Student: Which surface of the target does this binder cover? The target is a WXG100 family type VII secretion target from Brachybacterium, and the binder is a nanobody.
Target sequence: MKKGMVPEAVEQMAQQITEAAEQVQQAYTQAAQRVGEFDWTGEDRDRYVTEFESTVGQAVQQVVQQAGDFAERAGKNAAEQREASA
Starting binder sequence: QVQLQESGGGLVQAGGSLRLSCAASGRFVLILIMGWYRQAPGKERELVATIRITGSAKYADSVRGRFTIARDNAKNTVYLQMNSLNPEDTAVYYCNASLDVNGTNPEYNYWGQGTQVTVSS

Computed backbone of the complex, before any changes:
Amino acid sequence: MKKGMVPEAVEQMAQQITEAAEQVQQAYTQAAQRVGEFDWTGEDRDRYVTEFESTVGQAVQQVVQQAGDFAERAGKNAAEQREASA
Amino acid sequence: QVQLQESGGGLVQAGGSLRLSCAASGRFVLILIMGWYRQAPGKERELVATIRITGSAKYADSVRGRFTIARDNAKNTVYLQMNSLNPEDTAVYYCNASLDVNGTNPEYNYWGQGTQVTVSS
Repeated sequence: MKKGMVPEAVEQMAQQITEAAEQVQQAYTQAAQRVGEFDWTGEDRDRYVTEFESTVGQAVQQVVQQAGDFAERAGKNAAEQREASA
Repeated sequence: QVQLQESGGGLVQAGGSLRLSCAASGRFVLILIMGWYRQAPGKERELVATIRITGSAKYADSVRGRFTIARDNAKNTVYLQMNSLNPEDTAVYYCNASLDVNGTNPEYNYWGQGTQVTVSS
């Protein structure tokens, strides 16, 4: 039947999204550490670090959370579909 | 959601040292700020120290020079090294984690259960 994705395939997609979200989180953490360690001169350090955190950090948090939420919902729907078919 | 587990509290003589630890766990969360607050009996909870994921730290005036905050981003763990302790440092110390860049939105702030620090004279 061509109606919808099979539960196993949905679970694989959800795991791939989960792994991608974790990779983004790790990449940002490494970038933030490098920004904090950089030898900014004088008064500009607080401004550049704050700008990086408020623009990039906040956006990455939202992306990671939304991708994780999507993957969790997809996995739950696949589990319910599997149970109904059993 | 973020779960916080403090450790390292206890009883210490004045002039002594303690090191607090707080490990954060949770999936799909980026913890932008971690910190320590304290509350003595009959007083309001007050900031002790915070540290951002970038390593930027802030301290209350009452602990500056005596306490040092650090974080290990790979372990999502924050530490508070407390030196030259005096009886006025006696309080319950709470770990805090924020997913908000400003640290002010209660929906994005998480708290530990607290660990008692008692400094005897």

Tutor: It covers a helical surface, with one stretch running roughly from T18 to G36 and another from R45 to E72. Greasy spots such as A21, Y28, A32, V49 and V60 sit among glutamines and acids such as E22 and E53. In the starting design, CDR1 lays F28 on T18, A21 and G68, and L30 on Y28, V60 and Q61. In CDR2, R52 and T54 meet E53 while I53 packs on Y28, T29 and A32. In CDR3, V101 packs on E53 and S54. Residues are counted straight along each chain. Everything said here about binding comes from computed structures, not from measurements, so whether any of these designs really binds is unknown.

Student: Take the mutant with F28→Y in CDR1 and T54→Y in CDR2. Does it make this binder stickier to the target?

Tutor: No, it is predicted to be less sticky, so the starting design remains the best design so far. F28 packs on T18, A21 and G68, while T54 packs on A32, V49 and E53 and hydrogen-bonds to E53. The model can't place either tyrosine reliably. One inference is that the added bulk and hydroxyl groups suit these spots poorly, but the two mutations can't be separated.

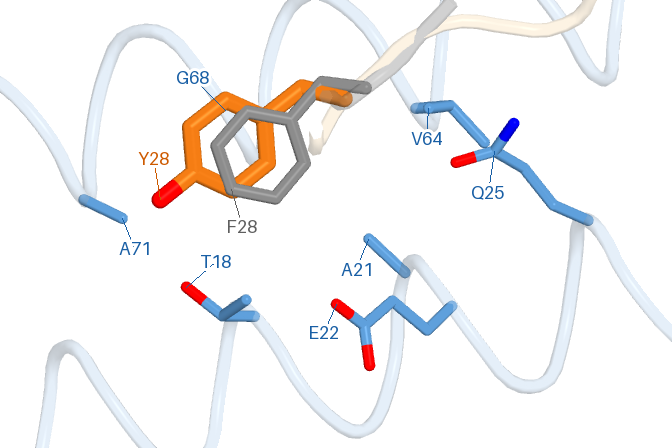
F28→Y near target residues T18, A21, E22, Q25, V64, G68 and A71, with the old side chain gray, the new one orange and the target blue. Only one of the repeated predictions is pictured each time, with dashes for its possible hydrogen bonds; the description keeps to bonds found in a majority of the models.

Student: Next is L30→I in CDR1 with I53→T in CDR2. With respect to the target, does this mutant bind more tightly than the best design so far?

Tutor: Yes, tighter binding is predicted, and both mutations are carried forward. I30 keeps L30's packing on Y28, V60 and Q61 and adds Q25, though it loses a backbone hydrogen bond to Q61. T53 gives up T29 and A32 but hydrogen-bonds to Y28. Elsewhere, R27 loses its salt bridge with E22. These are trades rather than clear gains, so the contacts don't fully explain the improvement.

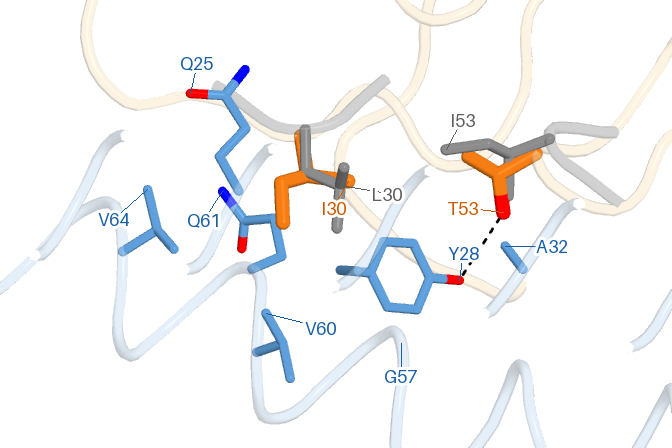
L30→I and I53→T near target residues Q25, Y28, A32, G57, V60, Q61 and V64.

Student: From there, a mutant combines I30→L, R52→S and T53→I. For binding to the target, is it an upgrade or a downgrade?

Tutor: Neither; the prediction is a sideways move, and the best design so far stays put. L30 loses Q25 but keeps Y28, V60 and Q61. S52 replaces arginine's salt bridge to E53 with a hydrogen bond. I53 trades threonine's hydrogen bond to Y28 for packing on Y28, T29 and A32. Perhaps these small losses and gains cancel out.

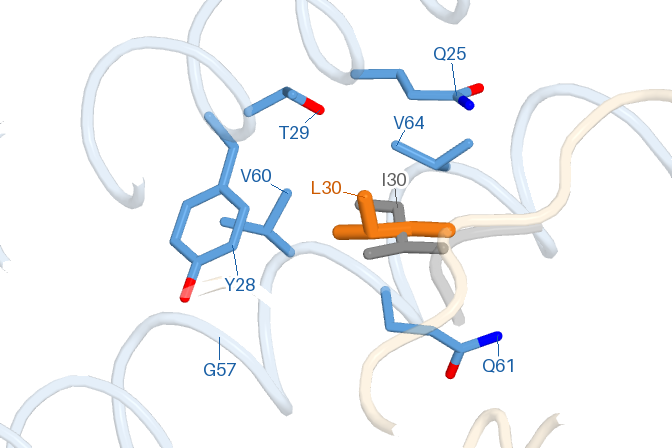
I30→L near target residues Q25, Y28, T29, G57, V60, Q61 and V64.

Student: What about V101→Y alone, in CDR3? Does it sacrifice binding strength?

Tutor: No, predicted strength is preserved, but with no gain the mutation isn't carried forward. V101 packs on E53, S54 and Q58, and its backbone hydrogen-bonds to Q58. Y101 keeps that bond and the packing on E53 and S54, but not the packing on Q58. R27 also regains its salt bridge with E22. The larger ring wins no extra packing of its own here, which may be why little changes.

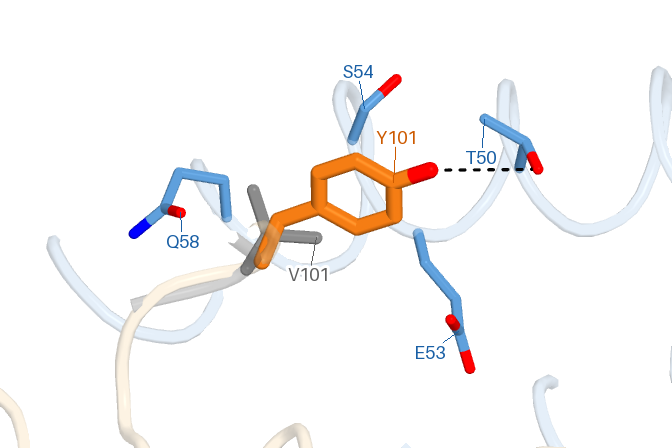
V101→Y near target residues T50, E53, S54 and Q58.

Student: Now two neighbors in CDR1, V29→L and I30→Y. Does this mutant compromise binding relative to the best design so far?

Tutor: Yes, severely, according to the prediction, and neither mutation is kept. V29 holds Q25 through a backbone hydrogen bond, and I30 packs on Q25, Y28, V60 and Q61. Neither replacement gets a reliable placement. Tyrosine may be too bulky or too polar for I30's greasy spot, though V29→L could share the blame.

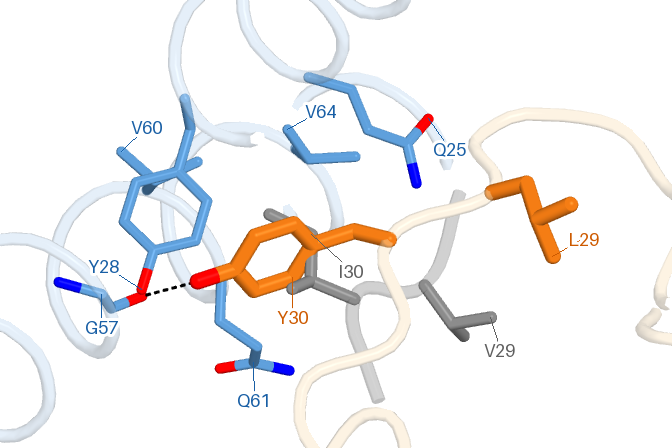
V29→L and I30→Y near target residues Q25, Y28, G57, V60, Q61 and V64.

Student: In CDR2, R52→S comes with T53→Y. Does that make this binder stickier to the target?

Tutor: Yes, stickier by prediction, and this mutant becomes the best design so far. S52 hydrogen-bonds to E53 where R52 had a salt bridge. Y53 packs on Y28, T29 and A32 and hydrogen-bonds to T29, whereas T53 touched only Y28. Tyrosine's broader packing may help, but I53 made the same packing contacts in the earlier triple mutant without a gain, so the cause stays open.

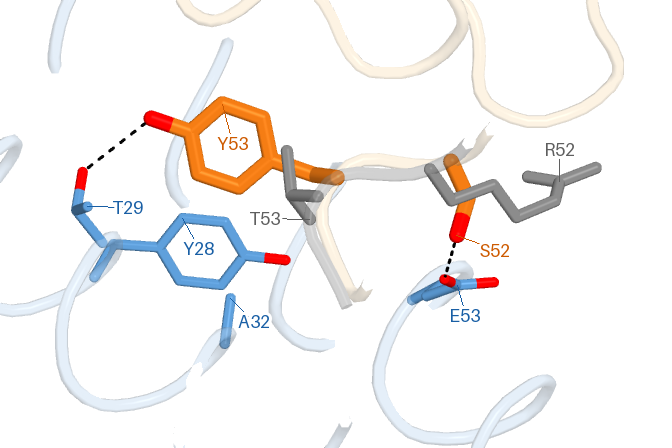
R52→S and T53→Y near target residues Y28, T29, A32 and E53.

Student: Another pair is F28→P in CDR1 and T54→Y in CDR2. With respect to the target, does this mutant bind more tightly than the best design so far?

Tutor: No; binding is predicted to be far weaker, and the pair is dropped. F28 now packs on T18, A21, V64, G68 and E72, and T54 on A32, F52 and E53, with a hydrogen bond to E53. Neither new residue is placed reliably. Proline offers less greasy surface than phenylalanine, a plausible cost, but T54→Y is present too.

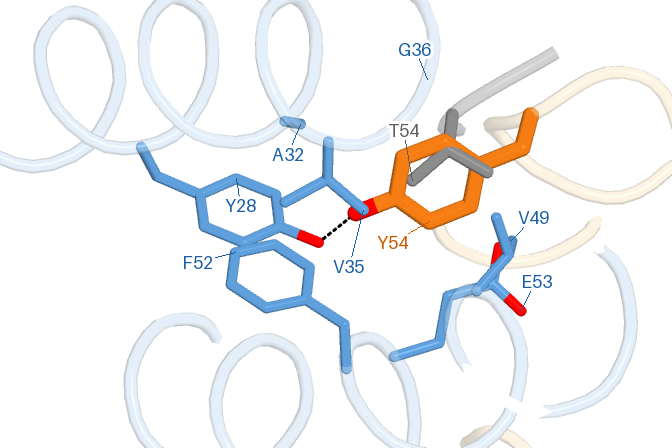
T54→Y near target residues Y28, A32, V35, G36, V49, F52 and E53.

Student: Then a triple: R27→Q in CDR1, S52→H in CDR2 and L99→S in CDR3. For binding to the target, is it an upgrade or a downgrade?

Tutor: A large downgrade, as predicted, so nothing is carried forward. R27 forms a salt bridge with E22, S52 hydrogen-bonds to E53, and L99 packs on Q61 while its backbone bonds to Q58. The model settles on no position for any of the three replacements. Serine's lack of leucine's greasy bulk may matter at 99, but nothing here isolates it.

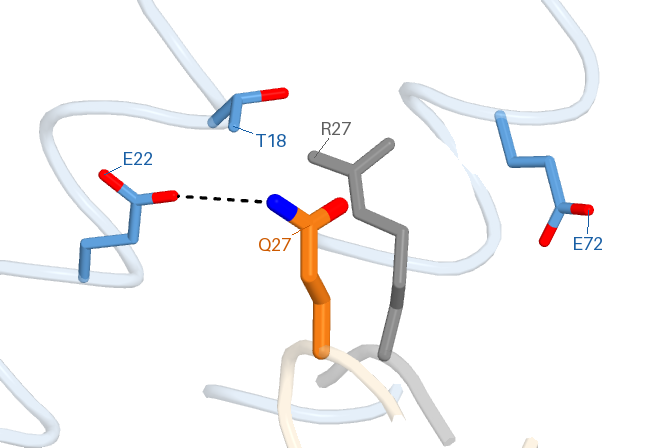
R27→Q near target residues T18, E22 and E72.

Student: What about S52→N in CDR2 with D100→T and V101→T in CDR3? Does this mutant sacrifice binding strength?

Tutor: Yes, the prediction is a plain loss, and the best design so far is unchanged. Yet N52 keeps the hydrogen bond to E53 and packs on it too. T101 keeps V101's contacts and adds packing and a hydrogen bond to Q58. Residue 100 has only a marginal contact with Q58 either way. L32 loses Q61 and L99 loses its backbone bond to Q58, but the contacts as a whole don't account for the result.

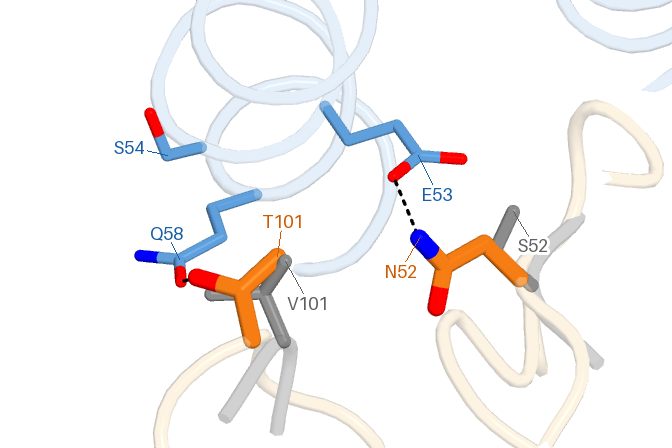
S52→N and V101→T near target residues E53, S54 and Q58.

Student: Consider F28→N, T54→R and L99→D, one in each CDR. Does this mutant compromise binding relative to the best design so far?

Tutor: Yes, very badly in the prediction, so all three are left behind. F28 and L99 are greasy side chains packed on the target, and T54 packs on A32, F52 and E53 while hydrogen-bonding to E53. None of the new residues has a dependable position. Putting polar asparagine and charged aspartate where greasy residues packed is a likely problem, though the share of each mutation is unknown.

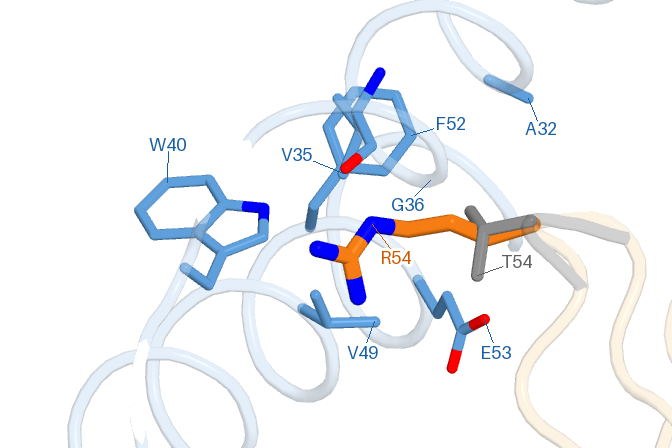
T54→R laid onto the earlier design's pose, near target residues A32, V35, G36, W40, V49, F52 and E53.

Student: Now T54→A and S56→I in CDR2, with V101→Y in CDR3. Does this make the binder stickier to the target?

Tutor: Yes, it is predicted to be stickier, and all three mutations are carried forward. A54 drops the packing on A32 and F52 but still packs on E53 and bonds to it through its backbone. I56 exchanges S56's hydrogen bond to R45 for packing on D46 and V49. Y101 packs on T50 as well as E53 and S54. The added greasy contact with V49 may help, but the three can't be ranked, and V101→Y alone was neutral earlier.

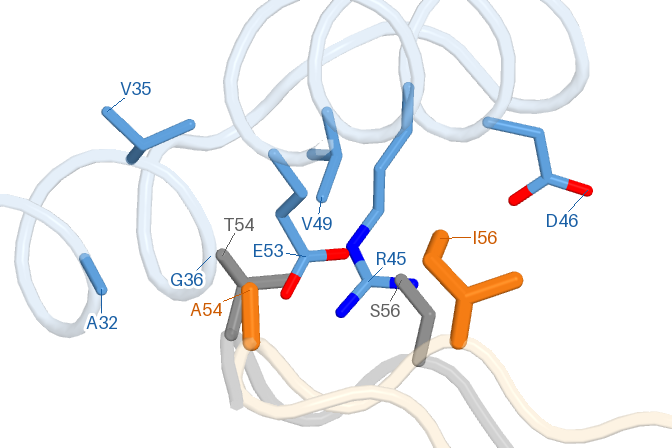
T54→A and S56→I near target residues A32, V35, G36, R45, D46, V49 and E53.

Student: A single mutation follows in CDR2, Y53→I. With respect to the target, does this mutant bind more tightly than the best design so far?

Tutor: Yes, tighter binding is predicted, and I53 is carried forward. It keeps Y53's packing on Y28, T29 and A32 and its backbone bond to E53, losing only the hydrogen bond to T29. Meanwhile the framework residue N73 packs on T29 and hydrogen-bonds to Q33. The smaller side chain may leave room for N73 to do this.

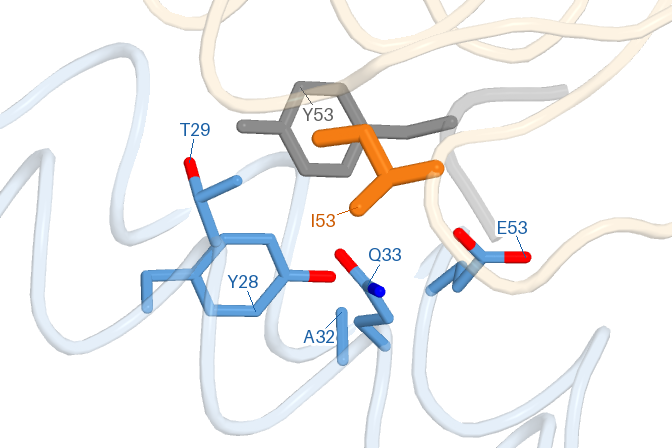
Y53→I near target residues Y28, T29, A32, Q33 and E53.

Student: Next, A54→G in CDR2 and Y101→N in CDR3. For binding to the target, is this mutant an upgrade or a downgrade?

Tutor: A downgrade, and a large one by prediction, so A54 and Y101 stay. G54 keeps the backbone bond to E53 but loses the packing. N101's side chain hydrogen-bonds to the backbone of E53, yet it packs only on S54 and loses the backbone bond to Q58. I53 and L99 lose backbone bonds as well. Asparagine's smaller, polar side chain probably can't replace tyrosine's packing, though A54→G may contribute.

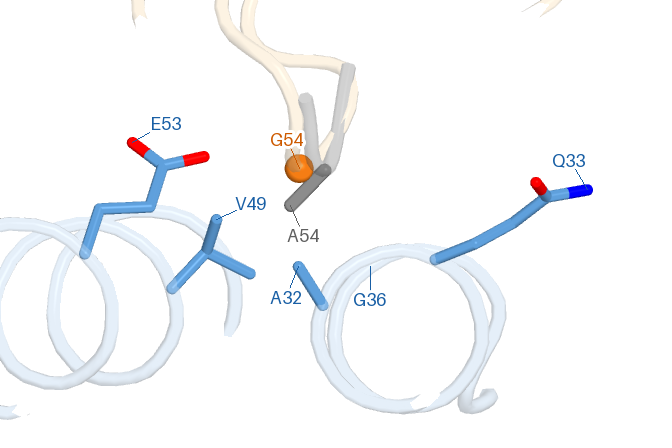
A54→G near target residues A32, Q33, G36, V49 and E53.

Student: And A54→Y by itself? Does it sacrifice binding strength?

Tutor: Yes, a great deal of it in the prediction, and A54 stays. This is striking, because Y54 gains contacts: hydrogen bonds to Y28 and E53, and packing on A32, V35, V49, F52 and E53. But L32 loses G57 and Q58, and S52 loses its hydrogen bond to E53. The likely reading is that tyrosine's bulk disturbs its neighbors.

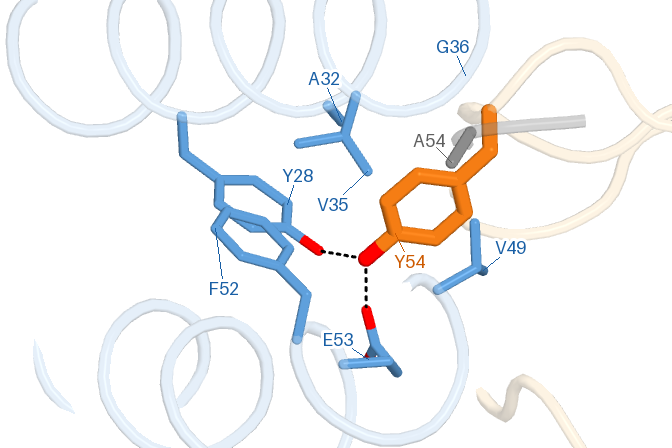
A54→Y near target residues Y28, A32, V35, G36, V49, F52 and E53.

Student: In CDR3, Y101→V is tried alone. Does it compromise binding relative to the best design so far?

Tutor: Yes, the prediction is a plain loss, so Y101 remains. V101 keeps the packing on S54 and the backbone bond to Q58 but loses T50 and E53. A smaller side chain simply covers less. Since V101→Y was neutral in an earlier design, tyrosine's value seems to depend on what surrounds it.

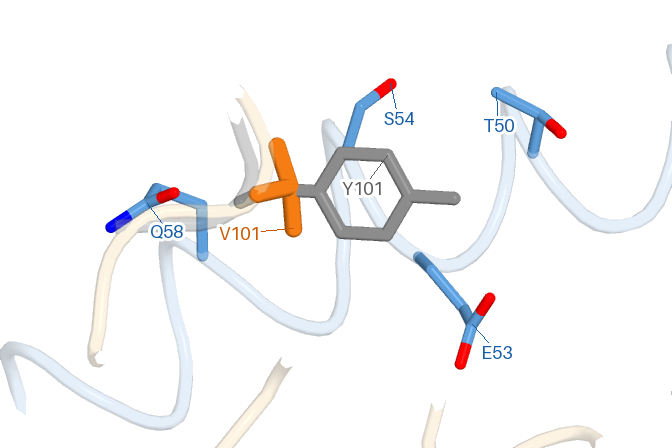
Y101→V near target residues T50, E53, S54 and Q58.

Student: Two in CDR1: R27→N and I30→F. Does this mutant make the binder stickier to the target?

Tutor: No, less sticky is the prediction, and neither is kept. R27 has a salt bridge with E72 in the best design so far, while N27 has no lasting contact with the target. F30 keeps all of I30's packing and adds V64, so it looks fine on paper. The lost charge pairing or the larger ring could be at fault; the pair doesn't say which.

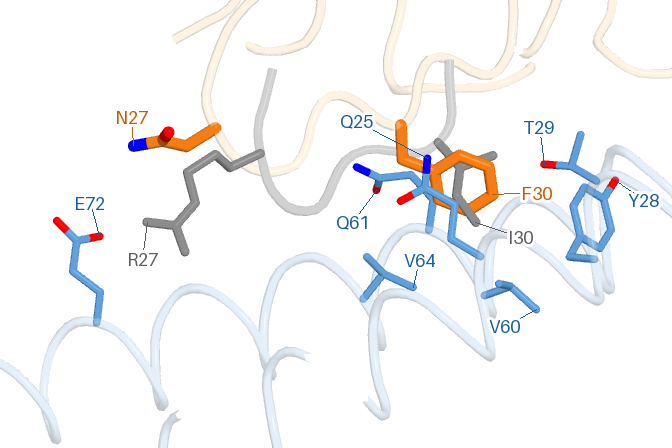
R27→N and I30→F near target residues Q25, Y28, T29, V60, Q61, V64 and E72.

Student: What of I30→Y in CDR1 with A54→R in CDR2? With respect to the target, does this mutant bind more tightly than the best design so far?

Tutor: No; far weaker binding is predicted, and both are dropped. I30 packs on Q25, Y28, V60 and Q61, and A54 packs on E53 and bonds to it through its backbone. Neither new side chain is placed with any certainty. Both are much larger than what they replace, so crowding is a reasonable guess.

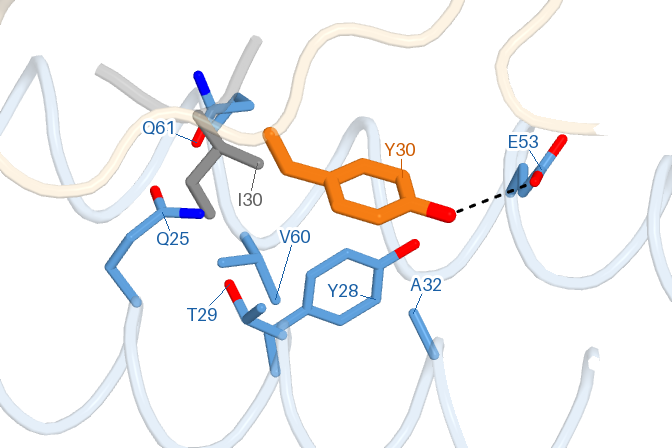
I30→Y near target residues Q25, Y28, T29, A32, E53, V60 and Q61.

Student: Then R27→A and F28→L, side by side in CDR1. For binding to the target, is this mutant an upgrade or a downgrade?

Tutor: Neither; it is predicted to be a sideways move, and the best design so far stands. A27 gives up the salt bridge with E72 and touches nothing steadily. L28 leaves T18 and G68 but packs on A21, E22, Q25 and V64. Leucine is still greasy, so its new packing may offset the lost charge pairing.

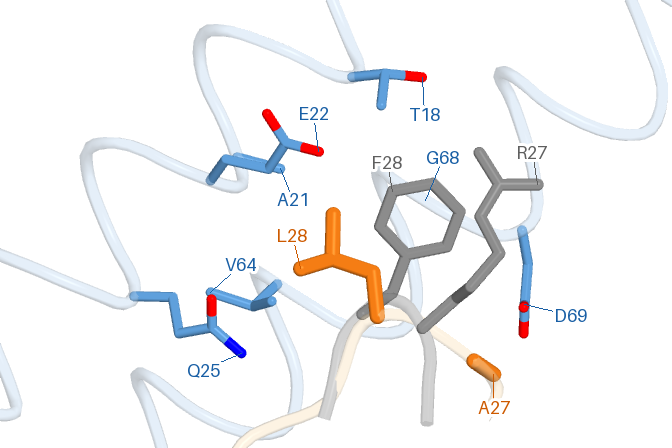
R27→A and F28→L near target residues T18, A21, E22, Q25, V64, G68 and D69.

Student: So which design stands at the end?

Tutor: The one that gained Y53→I. Compared with the start it carries L30→I, R52→S, T54→A, S56→I and V101→Y, while position 53 is isoleucine again, as it began. It is predicted to bind far better than the starting design.
Final binder sequence: QVQLQESGGGLVQAGGSLRLSCAASGRFVIILIMGWYRQAPGKERELVATISIAGIAKYADSVRGRFTIARDNAKNTVYLQMNSLNPEDTAVYYCNASLDYNGTNPEYNYWGQGTQVTVSS

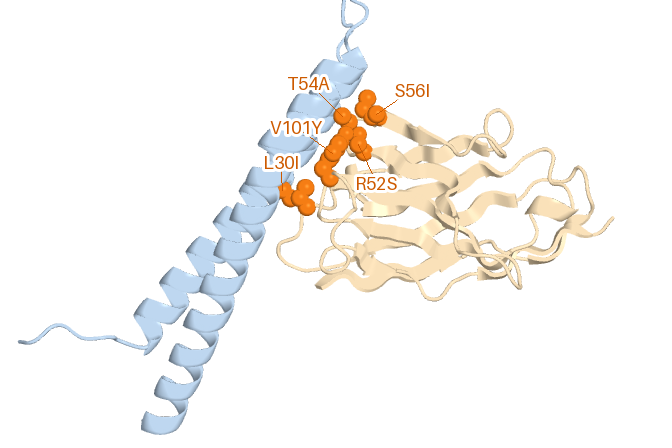
The whole final complex, with the target pale blue, the binder pale orange and the side chains that differ from the start shown as orange spheres.

Student: What does this target want from a binder, then?

Tutor: The predictions favor greasy side chains in CDR1. Position 30 does well with isoleucine or leucine, while mutants with an aromatic there all fall, though always alongside another mutation. Position 28 seems to want phenylalanine or leucine; mutants with tyrosine, proline or asparagine rank lower, again in combinations. R27 can pair with E22 or E72, but the R27→A mutant holds level, so that salt bridge may be dispensable.

In CDR2, E53 is the anchor. A small polar serine at 52 is enough to hydrogen-bond to it. Position 53 favors isoleucine over tyrosine, the one direct comparison there. Position 54 should stay small: alanine serves well, and tyrosine is costly even by itself. Isoleucine at 56, packing on D46 and V49, arrived with a predicted gain but was never tested alone.

In CDR3, tyrosine at 101 is favored over valine in the later design, covering T50, E53 and S54. L99 is best left greasy, since both mutants that made it polar or charged fall far, though never by that mutation alone. Above all, avoid judging a mutation by its new contacts only: A54→Y gains many, and its predicted binding still drops sharply.